The target is dehydrogenase/reductase SDR family member 11 from Cucujiformia.

Target sequence: MLNVDVSKEDDIVRAFAWIKDNLGPVHILVNNAGIACGKRLLDGDSEAWRNIFQVNVLGLCIATREAIKDMKAHNINGHIIHINSILGHQVFNFPGISVYPGSKFAVTALAEVLRLELNSEKSKIKITSISPGLVETDIIPPQMKETENYKNMIKEKIILPPEDIADGVIYALSTPPHVQIQELTIRPVTEFY

Starting minibinder sequence: MDLKNVNVVVVTLSKDDDKDFASVFIKQLKKKVAKLSGGTSRVIVIDGKKGLSVKDLKDVDLN

This is the structural model for those sequences.
């Protein structure tokens, strides 16, 4: 059993080496790891900020590098999925978002950089950014989760269940080899923002 | 891609992920991959709390 912390490069590298040696080639990577801290930029904790970028940005880069290295070694036309956010494309007044949008804007830019690099090699490996709206409960600050506004959003279906994001991933994966969904934004129909 | 030909799907989690959201997301993804692959694809979760083990293969939900 491998203990893997996506903020630690050696853990990610060992995980992919173990998969290669014990299970075989990787065809699909879903970069779902993500964290937030709920602190303000004005008075936040830089160690918490560093950890957010280590997980949301650097961990994503490292896992992607290792997955693509594996795919290339096995001549696999695989697929990289980044679980991004609407906060990777816009910023709105959301209590405790702090550096989180900065990390997700970085993911948006990095998905495009990767697409261009793969394209320059004429690679058929695909890259898709999935940008959910108000469904990212695993990254929503705890103090916001306790508000009546958040509880009402769940009740009124203004926030998507996680299953809808998984279905979006499957939709992107199911495209023919010549089709790449570059960005898929998935929001509740009734979302305010 | 044709999921019948997919061997390993890797999904990353952080150790601080919301367990309720992550577990539901991963469960649905495993269910859909198993259905579309006929149970031949393996979904491997990189999770700081669980690690990678033979039990992860069974937990991939080849169903």
């Amino acid at each position: 059993m491998l203990n893997v912390d996506v903020s630690k490069e050696d853990d990610i590298v060992r995980a992919f080496a173990w998969i290669k040696d014990n299970l075989g080639p990787v065809h699909i990577l879903v970069n779902n790891a993500g964290i937030a801290c709920g602190k303000r930029l004005l008075d936040g904790d830089s160690e918490a900020w560093r950890n957010i970028f280590q997980v949301n940005v650097l961990g994503l880069c490292i896992a992607t590098r290792e997955a693509i290295k594996d795919m290339k070694a096995h001549n696999i036309n695989g697929h990289i999925i980044h679980i991004n956010s609407i906060l990777g494309h816009q910023v709105f007044n959301f209590p405790g978002i702090s550096v989180y949008p900065g990390s997700k804007f970085a993911v948006t830019a990095l998905a495009e950089v990767l697409r261009l690099e793969l394209n320059s090699e004429k690679s058929k490996i695909k890259i898709t950014s999935i940008s959910p709206g108000l469904v990212e409960t695993d990254i929503i600050p705890p103090q916001m989760k306790e508000t009546e506004n958040y509880k009402n959003m769940i009740k009124e279906k203004i926030i998507l269940p996680p299953e809808d994001i998984a279905d979006g991933v499957i939709y992107a994966l199911s495209t023919p080899p010549h089709v790449q969904i570059q960005e898929l934004t998935i929001r509740p129909v009734t979302e305010f923002y | 891609m044709d999921l019948k030909n997919v061997n390993v799907v890797v999904v990353t989690l952080s150790k601080d992920d919301d367990k309720d959201f992550a577990s539901v997301f991963i469960k649905q993804l495993k269910k859909k991959v198993a259905k579309l692959s006929g149970g031949t694809s393996r979904v491997i979760v990189i999770d700081g709390k669980k690690g990678l083990s033979v039990k992860d293969l069974k937990d991939v939900d080849l169903n």

None of these binders has been made or tested; all structures and binding effects are predictions.

What happens with the binder substitutions V9->W and F21->H? In the starting design, the first incumbent, V9 on strand 1 rests against target I28, and F21 on the helix covers target V135, T137 and P162.

Result: Predicted binding is reduced. W9 reaches target I170 and L173, but nearby binder N5 and N7 lose hydrogen bonds, while H21 trades target V135 for E136. The bulky indole may disturb the strand, or histidine may be too polar for its patch; the paired substitutions leave this open.

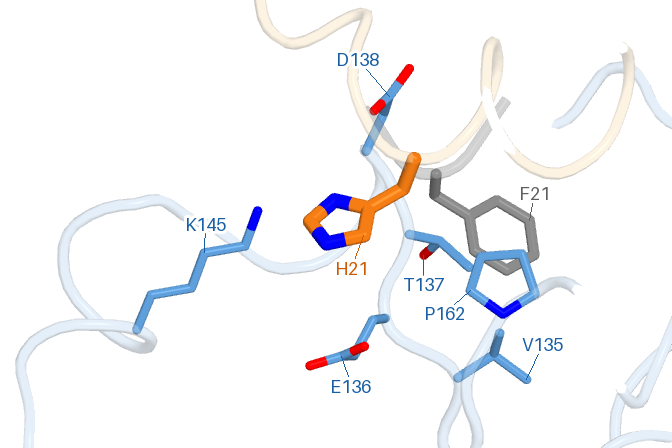
F21->H, with the old side chain gray, the new one orange, and target residues including V135, T137 and P162 blue. Dashes in these pictures mark polar contacts in a single prediction; only those that persist from model to model count as bonds in the text.

How does the mutant with M1->L and V8->K fare? Binder M1 touches target I28 and G78 and makes backbone hydrogen bonds to L173 and T175. Binder V8, on strand 1, sits among target I19, L23, P25 and V26.

Result: It comes out behind in the prediction. L1 lets go of target G78 and L173, and K8 loses target I19, V26 and a backbone bond to P25. A charged side chain probably suits this hydrophobic patch poorly, though either substitution could be responsible.

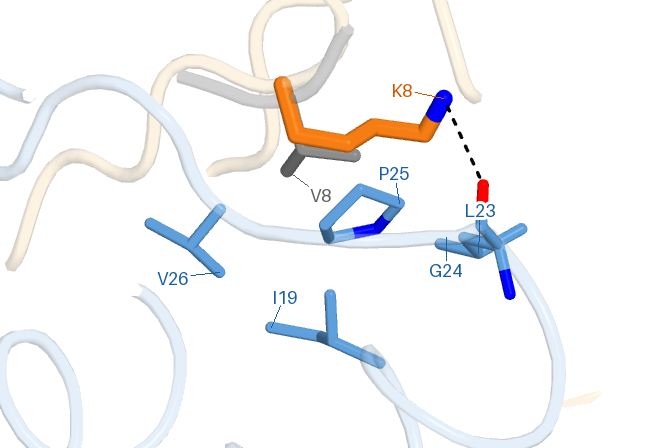
V8->K beside target I19, L23, P25 and V26.

Do D47->E and S53->N matter? Binder D47, on strand 2, only grazes target V4, and S53, on strand 3, has no lasting contact.

Result: Predicted binding is essentially unchanged, so the incumbent stays. E47 touches target M1 and forms a backbone bond with target V4, while N53 remains uninvolved. Losses elsewhere, including the salt bridge from binder K15 to target D5, may offset these gains.

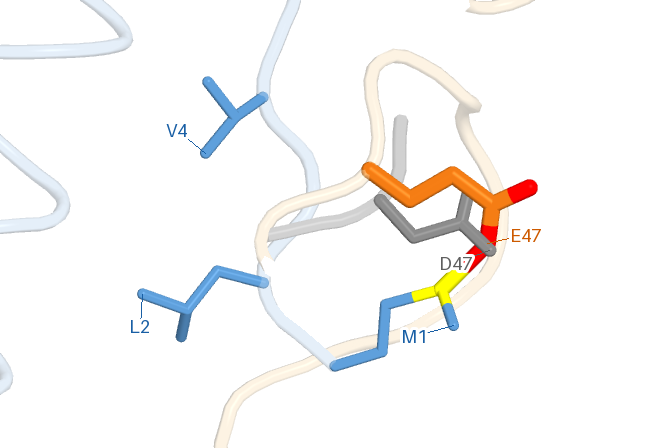
D47->E near target M1, L2 and V4.

What follows from S14->D and D16->E, in the loop after strand 1? Binder S14 lies against target A33 and hydrogen-bonds to the G34 backbone. Binder D16 brushes target I35, N51 and D138.

Result: The mutant is about level in the prediction and is not kept. D14 exchanges the hydrogen bond for contact with target I35, which E16 only skims. Both positions appear tolerant of these acidic side chains.

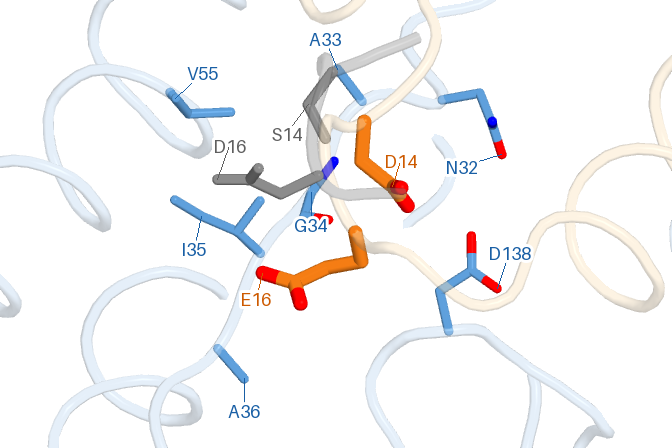
S14->D and D16->E with target A33, G34, I35 and D138.

What is the effect of F21->L and K32->R on the binder helix? F21 covers target V135, T137 and P162, while K32 forms a salt bridge with target D167 and leans on I170.

Result: Predicted affinity holds about steady, and neither substitution is adopted. R32 preserves both of lysine's interactions, as suits another long, positive side chain. L21 touches target E136 and T137, and its tolerance suggests that position 21 does not strictly need an aromatic ring.

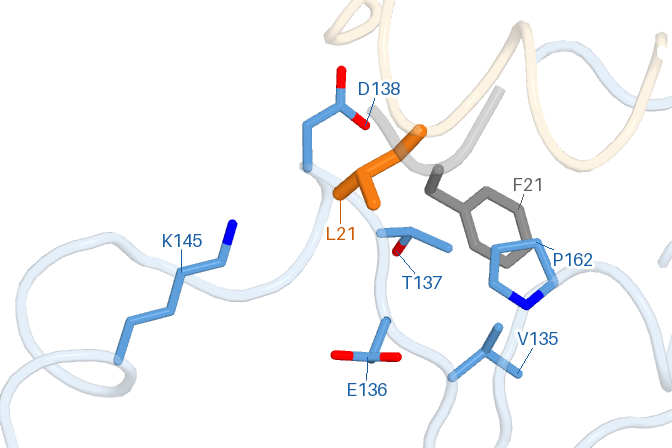
F21->L against target V135, E136, T137 and P162.

How does the binder respond to the loop substitutions D17->S and D18->K? D17 puts a negative charge near target D138, also negative, and D18 rests on target T137 and D138.

Result: Little change in affinity is expected, and the incumbent remains. S17 and K18 both make only glancing contact with target D138. The repulsion is gone, but lysine forms no salt bridge, and the lost packing may cancel any relief.

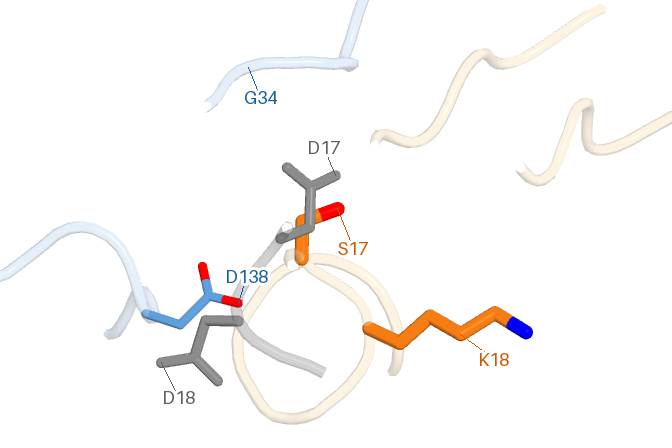
D17->S and D18->K near target G34 and D138, with the old binder overlaid on the new pose.

Where do F25->M and I46->Y leave the design? Binder F25 projects from the helix among target V30, N32, I83, I165, A166 and V169. Binder I46, on strand 2, touches target V4.

Result: Predicted affinity falls. The pose shifts, M25 retains only target A166 and V169, and Y46 meets target A15 instead of V4. Slender, flexible methionine probably fills the pocket less well than a phenyl ring, although the larger residue at 46 may contribute.

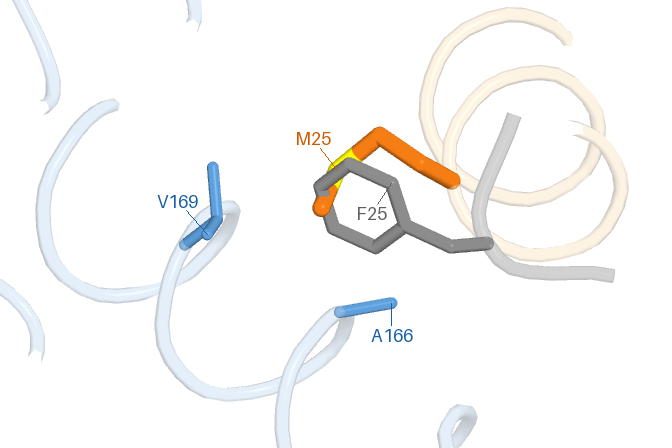
F25->M beside target A166 and V169, with the old binder overlaid on the new pose.

What do V24->I and S53->Q do? Binder V24, on the helix, lies against target P162 and E163, whereas S53 has no steady partner on the target.

Result: The prediction hardly moves, and the mutant is set aside. I24 keeps the same partners, and Q53 reaches target M1. Isoleucine's extra carbon seems to find nothing more to fill.

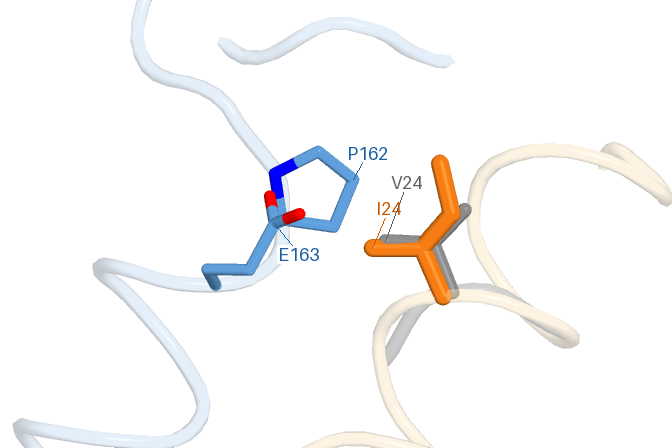
V24->I next to target P162 and E163.

How does L29->M with K50->H compare? Binder L29, on the helix, contacts target V169 and I170, and K50, on strand 3, just brushes target M1.

Result: Predicted binding is about the same, leaving the incumbent in place. M29 settles on target A166 and V169, and H50 stays peripheral. One hydrophobic side chain can apparently stand in for another on this nonpolar face of the target helix.

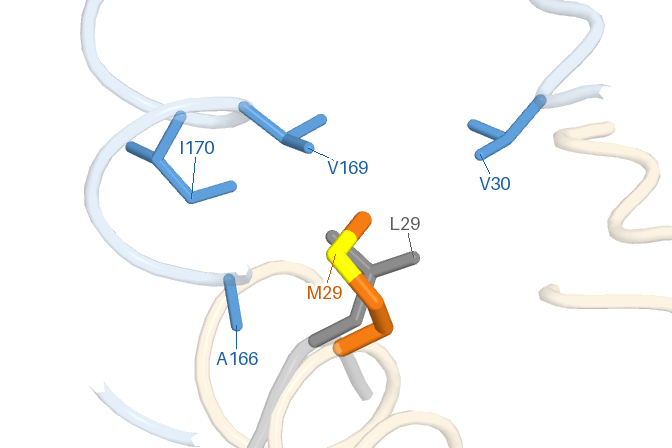
L29->M among target V30, A166, V169 and I170.

What comes of N5->K and D18->P, both in binder loops? N5 hydrogen-bonds through its backbone to target H27, and D18 rests on target T137 and D138.

Result: Predicted binding is improved, and this mutant becomes the incumbent. K5 keeps the backbone bond, P18 has no lasting target contact, and binder D20 now lies near the like charge of target D138. These contacts do not explain the gain. Proline might stiffen the loop ahead of the helix, but its effect cannot be separated from that of K5.

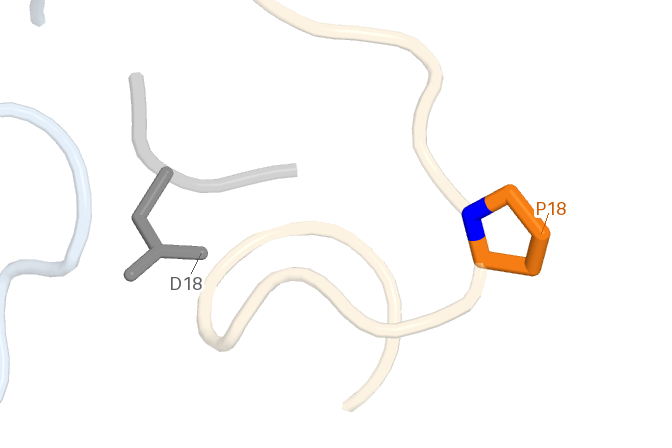
D18->P, with the old binder overlaid on the new pose and no target residue near enough to draw.

With K5 and P18 in place, what do K15->P and A22->H bring? Binder K15, in the loop, now forms a salt bridge with target D138, and A22, on the helix, grazes target N32.

Result: The pair is expected to reduce affinity. P15 only skims target V6 and I35, H22 finds no steady partner, and binder F21 and F25 each lose some packing. Removing the salt bridge or constraining the loop here may be costly, as may the added bulk at 22.

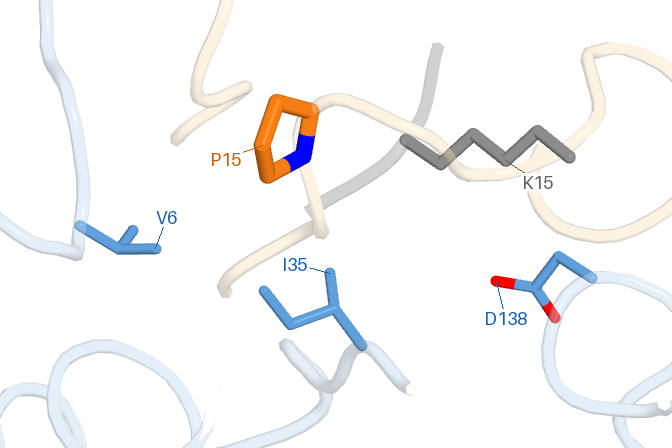
K15->P near target V6, I35 and D138.

How do V8->M and L52->A play out? In the incumbent, binder V8 nestles against target I19, P25 and V26, while L52, on strand 3, lightly touches target D11, R14 and A15.

Result: The mutant falls behind in the prediction. M8 keeps valine's partners and adds target L23, and A52 meets target N3, but binder N7 loses its hydrogen bonds to the target backbone at L23 and P25. Compact, branched valine may hold the strand better than long side chains such as methionine or lysine. Shortening L52 could also matter.

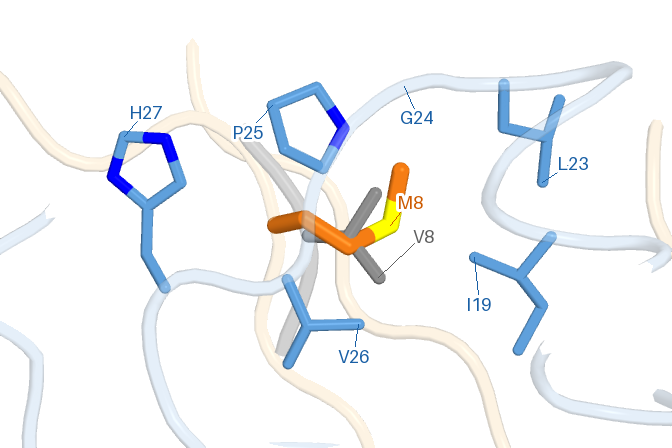
V8->M with target I19, L23, P25 and V26.

What about F25->Y together with L52->E? Binder F25 occupies the pocket lined by target V30, N32, I83, I165, A166 and V169, and L52 again only skirts target D11, R14 and A15.

Result: Predicted affinity falls sharply. Y25 loses target V30, I83 and V169, E52 hydrogen-bonds to target N3, and binder N7 loses its bonds to target L23 and P25. The largely nonpolar pocket probably accommodates a hydroxyl poorly, though the new charge at 52 may share the blame.

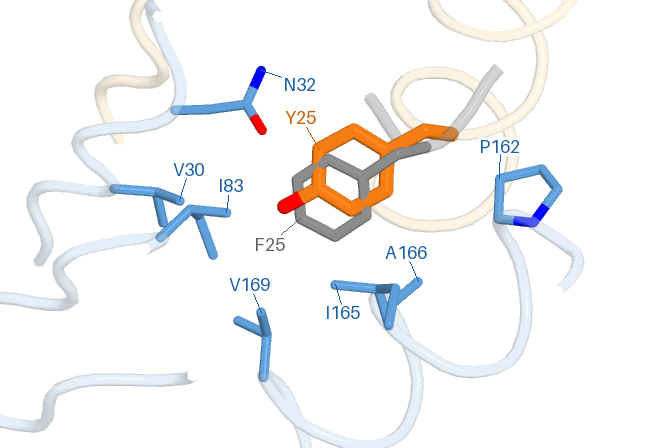
F25->Y among target V30, N32, I83, I165, A166 and V169.

What is the outcome of L13->R and L62->V? Binder L13, just after strand 1, grazes target N32 and A33, and L62, near the binder's C-terminus, lies on target W18.

Result: The mutant comes out ahead in the prediction and takes over as incumbent. R13 only brushes target V6, A33, I35, N51 and V55, and V62 has no steady contact, so neither explains the gain directly. The pose shifts, however, and strand 1 slides by about one residue. Binder N7 now pairs with the backbone of target H27 and I28, and binder V9 faces target F16, I19, V26 and L29. This register may fit better, but neither substitution can be credited alone.

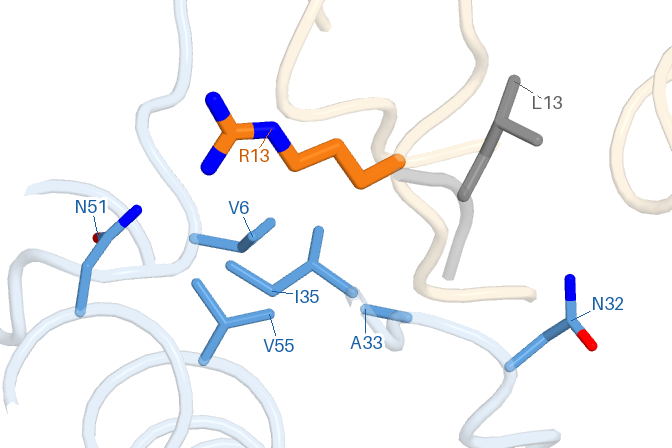
L13->R near target V6, N32, A33, I35, N51 and V55.

Do N7->Q and R42->K alter the picture? Binder N7 hydrogen-bonds to target P25, H27 and I28. Binder R42, on strand 2, lies along target L23 and bonds to its backbone.

Result: Predicted binding is effectively unchanged, and the incumbent is retained. Q7 preserves those bonds and adds contacts with target L23 and G24, while K42 barely reaches L23. Gains at one position may balance losses at the other.

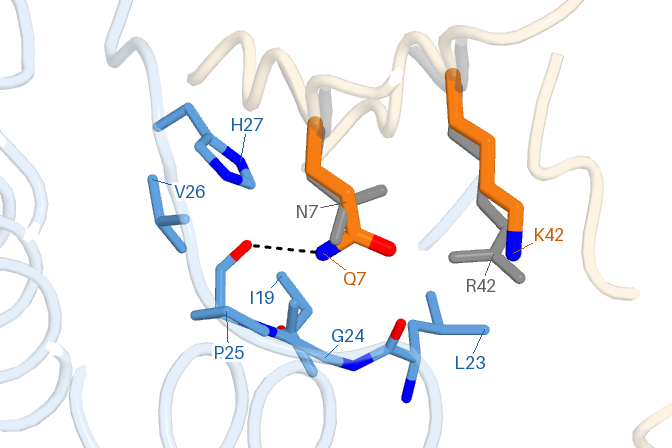
N7->Q and R42->K beside target L23, G24, P25 and H27.

How does the mutant carrying V8->P and Q28->R perform? Binder V8 now rests on target I28, and Q28, on the helix, touches target E163.

Result: Predicted binding is greatly reduced. R28 gains a salt bridge with target D167, and P8 touches target V26 and bonds to the H27 backbone. Yet the pose shifts, and binder N7 loses its backbone pairing with target H27 and I28. Proline has no amide hydrogen and restricts backbone angles, so a distorted strand is the likelier cause, although it is not tested alone.

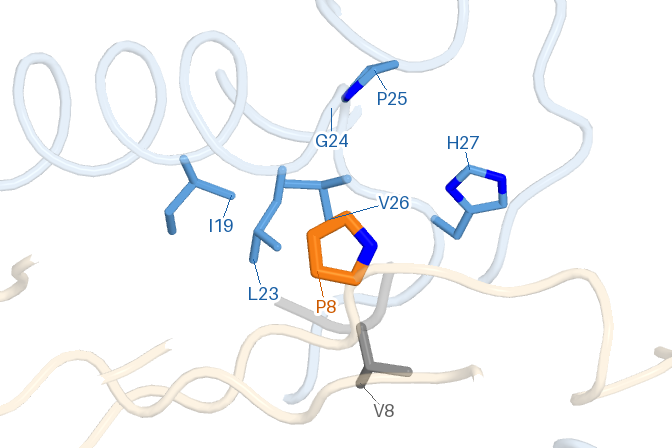
V8->P near target P25, V26 and H27, with the old binder overlaid on the new pose.

The best design overall carries N5->K, L13->R, D18->P and L62->V, and comes out far ahead of the start in the prediction.

Its sequence: MDLKKVNVVVVTRSKDDPKDFASVFIKQLKKKVAKLSGGTSRVIVIDGKKGLSVKDLKDVDVN

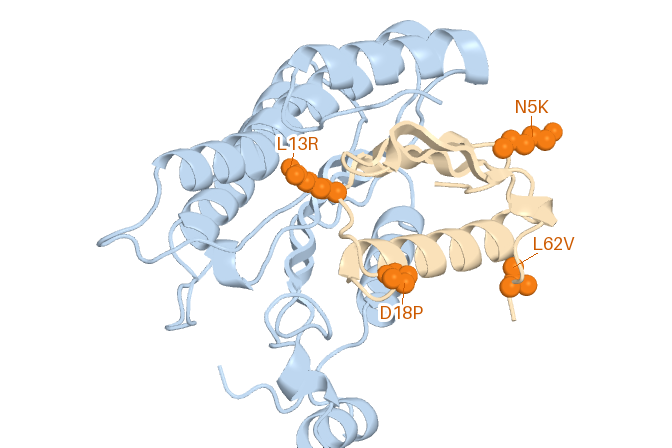
The whole final complex, with the target pale blue, the binder pale orange and the side chains that differ from the start as orange spheres.

The predictions favor a binder whose first strand pairs with the target backbone from H27 to A33, through binder N7, V9 and V11. Compact, branched valines suit positions 8 and 9, and position 7 accepts asparagine or glutamine. Beside this strand, hydrophobic binder I44, I46 and L52 cover the target helix around A15, I19 and L23.

On the binder helix, the predictions favor phenylalanine at 25, in the pocket around target V30, I83 and V169. Hydrophobic residues flank it at 21, 24 and 29, with some latitude in shape, and lysine or arginine at 32 meets target D167. Both predicted gains come from loop substitutions with little direct side-chain contact, so loops are worth varying around this core.

The substitutions to avoid, each seen only alongside another, are above all proline at binder position 8 and tyrosine at 25. Lysine or methionine at 8, tryptophan at 9, proline at 15, histidine at 21, methionine at 25, and alanine or glutamate at 52 also accompany weaker predicted binding. In these models, a new salt bridge or hydrogen bond does not make up for a disrupted strand or a poorly filled pocket.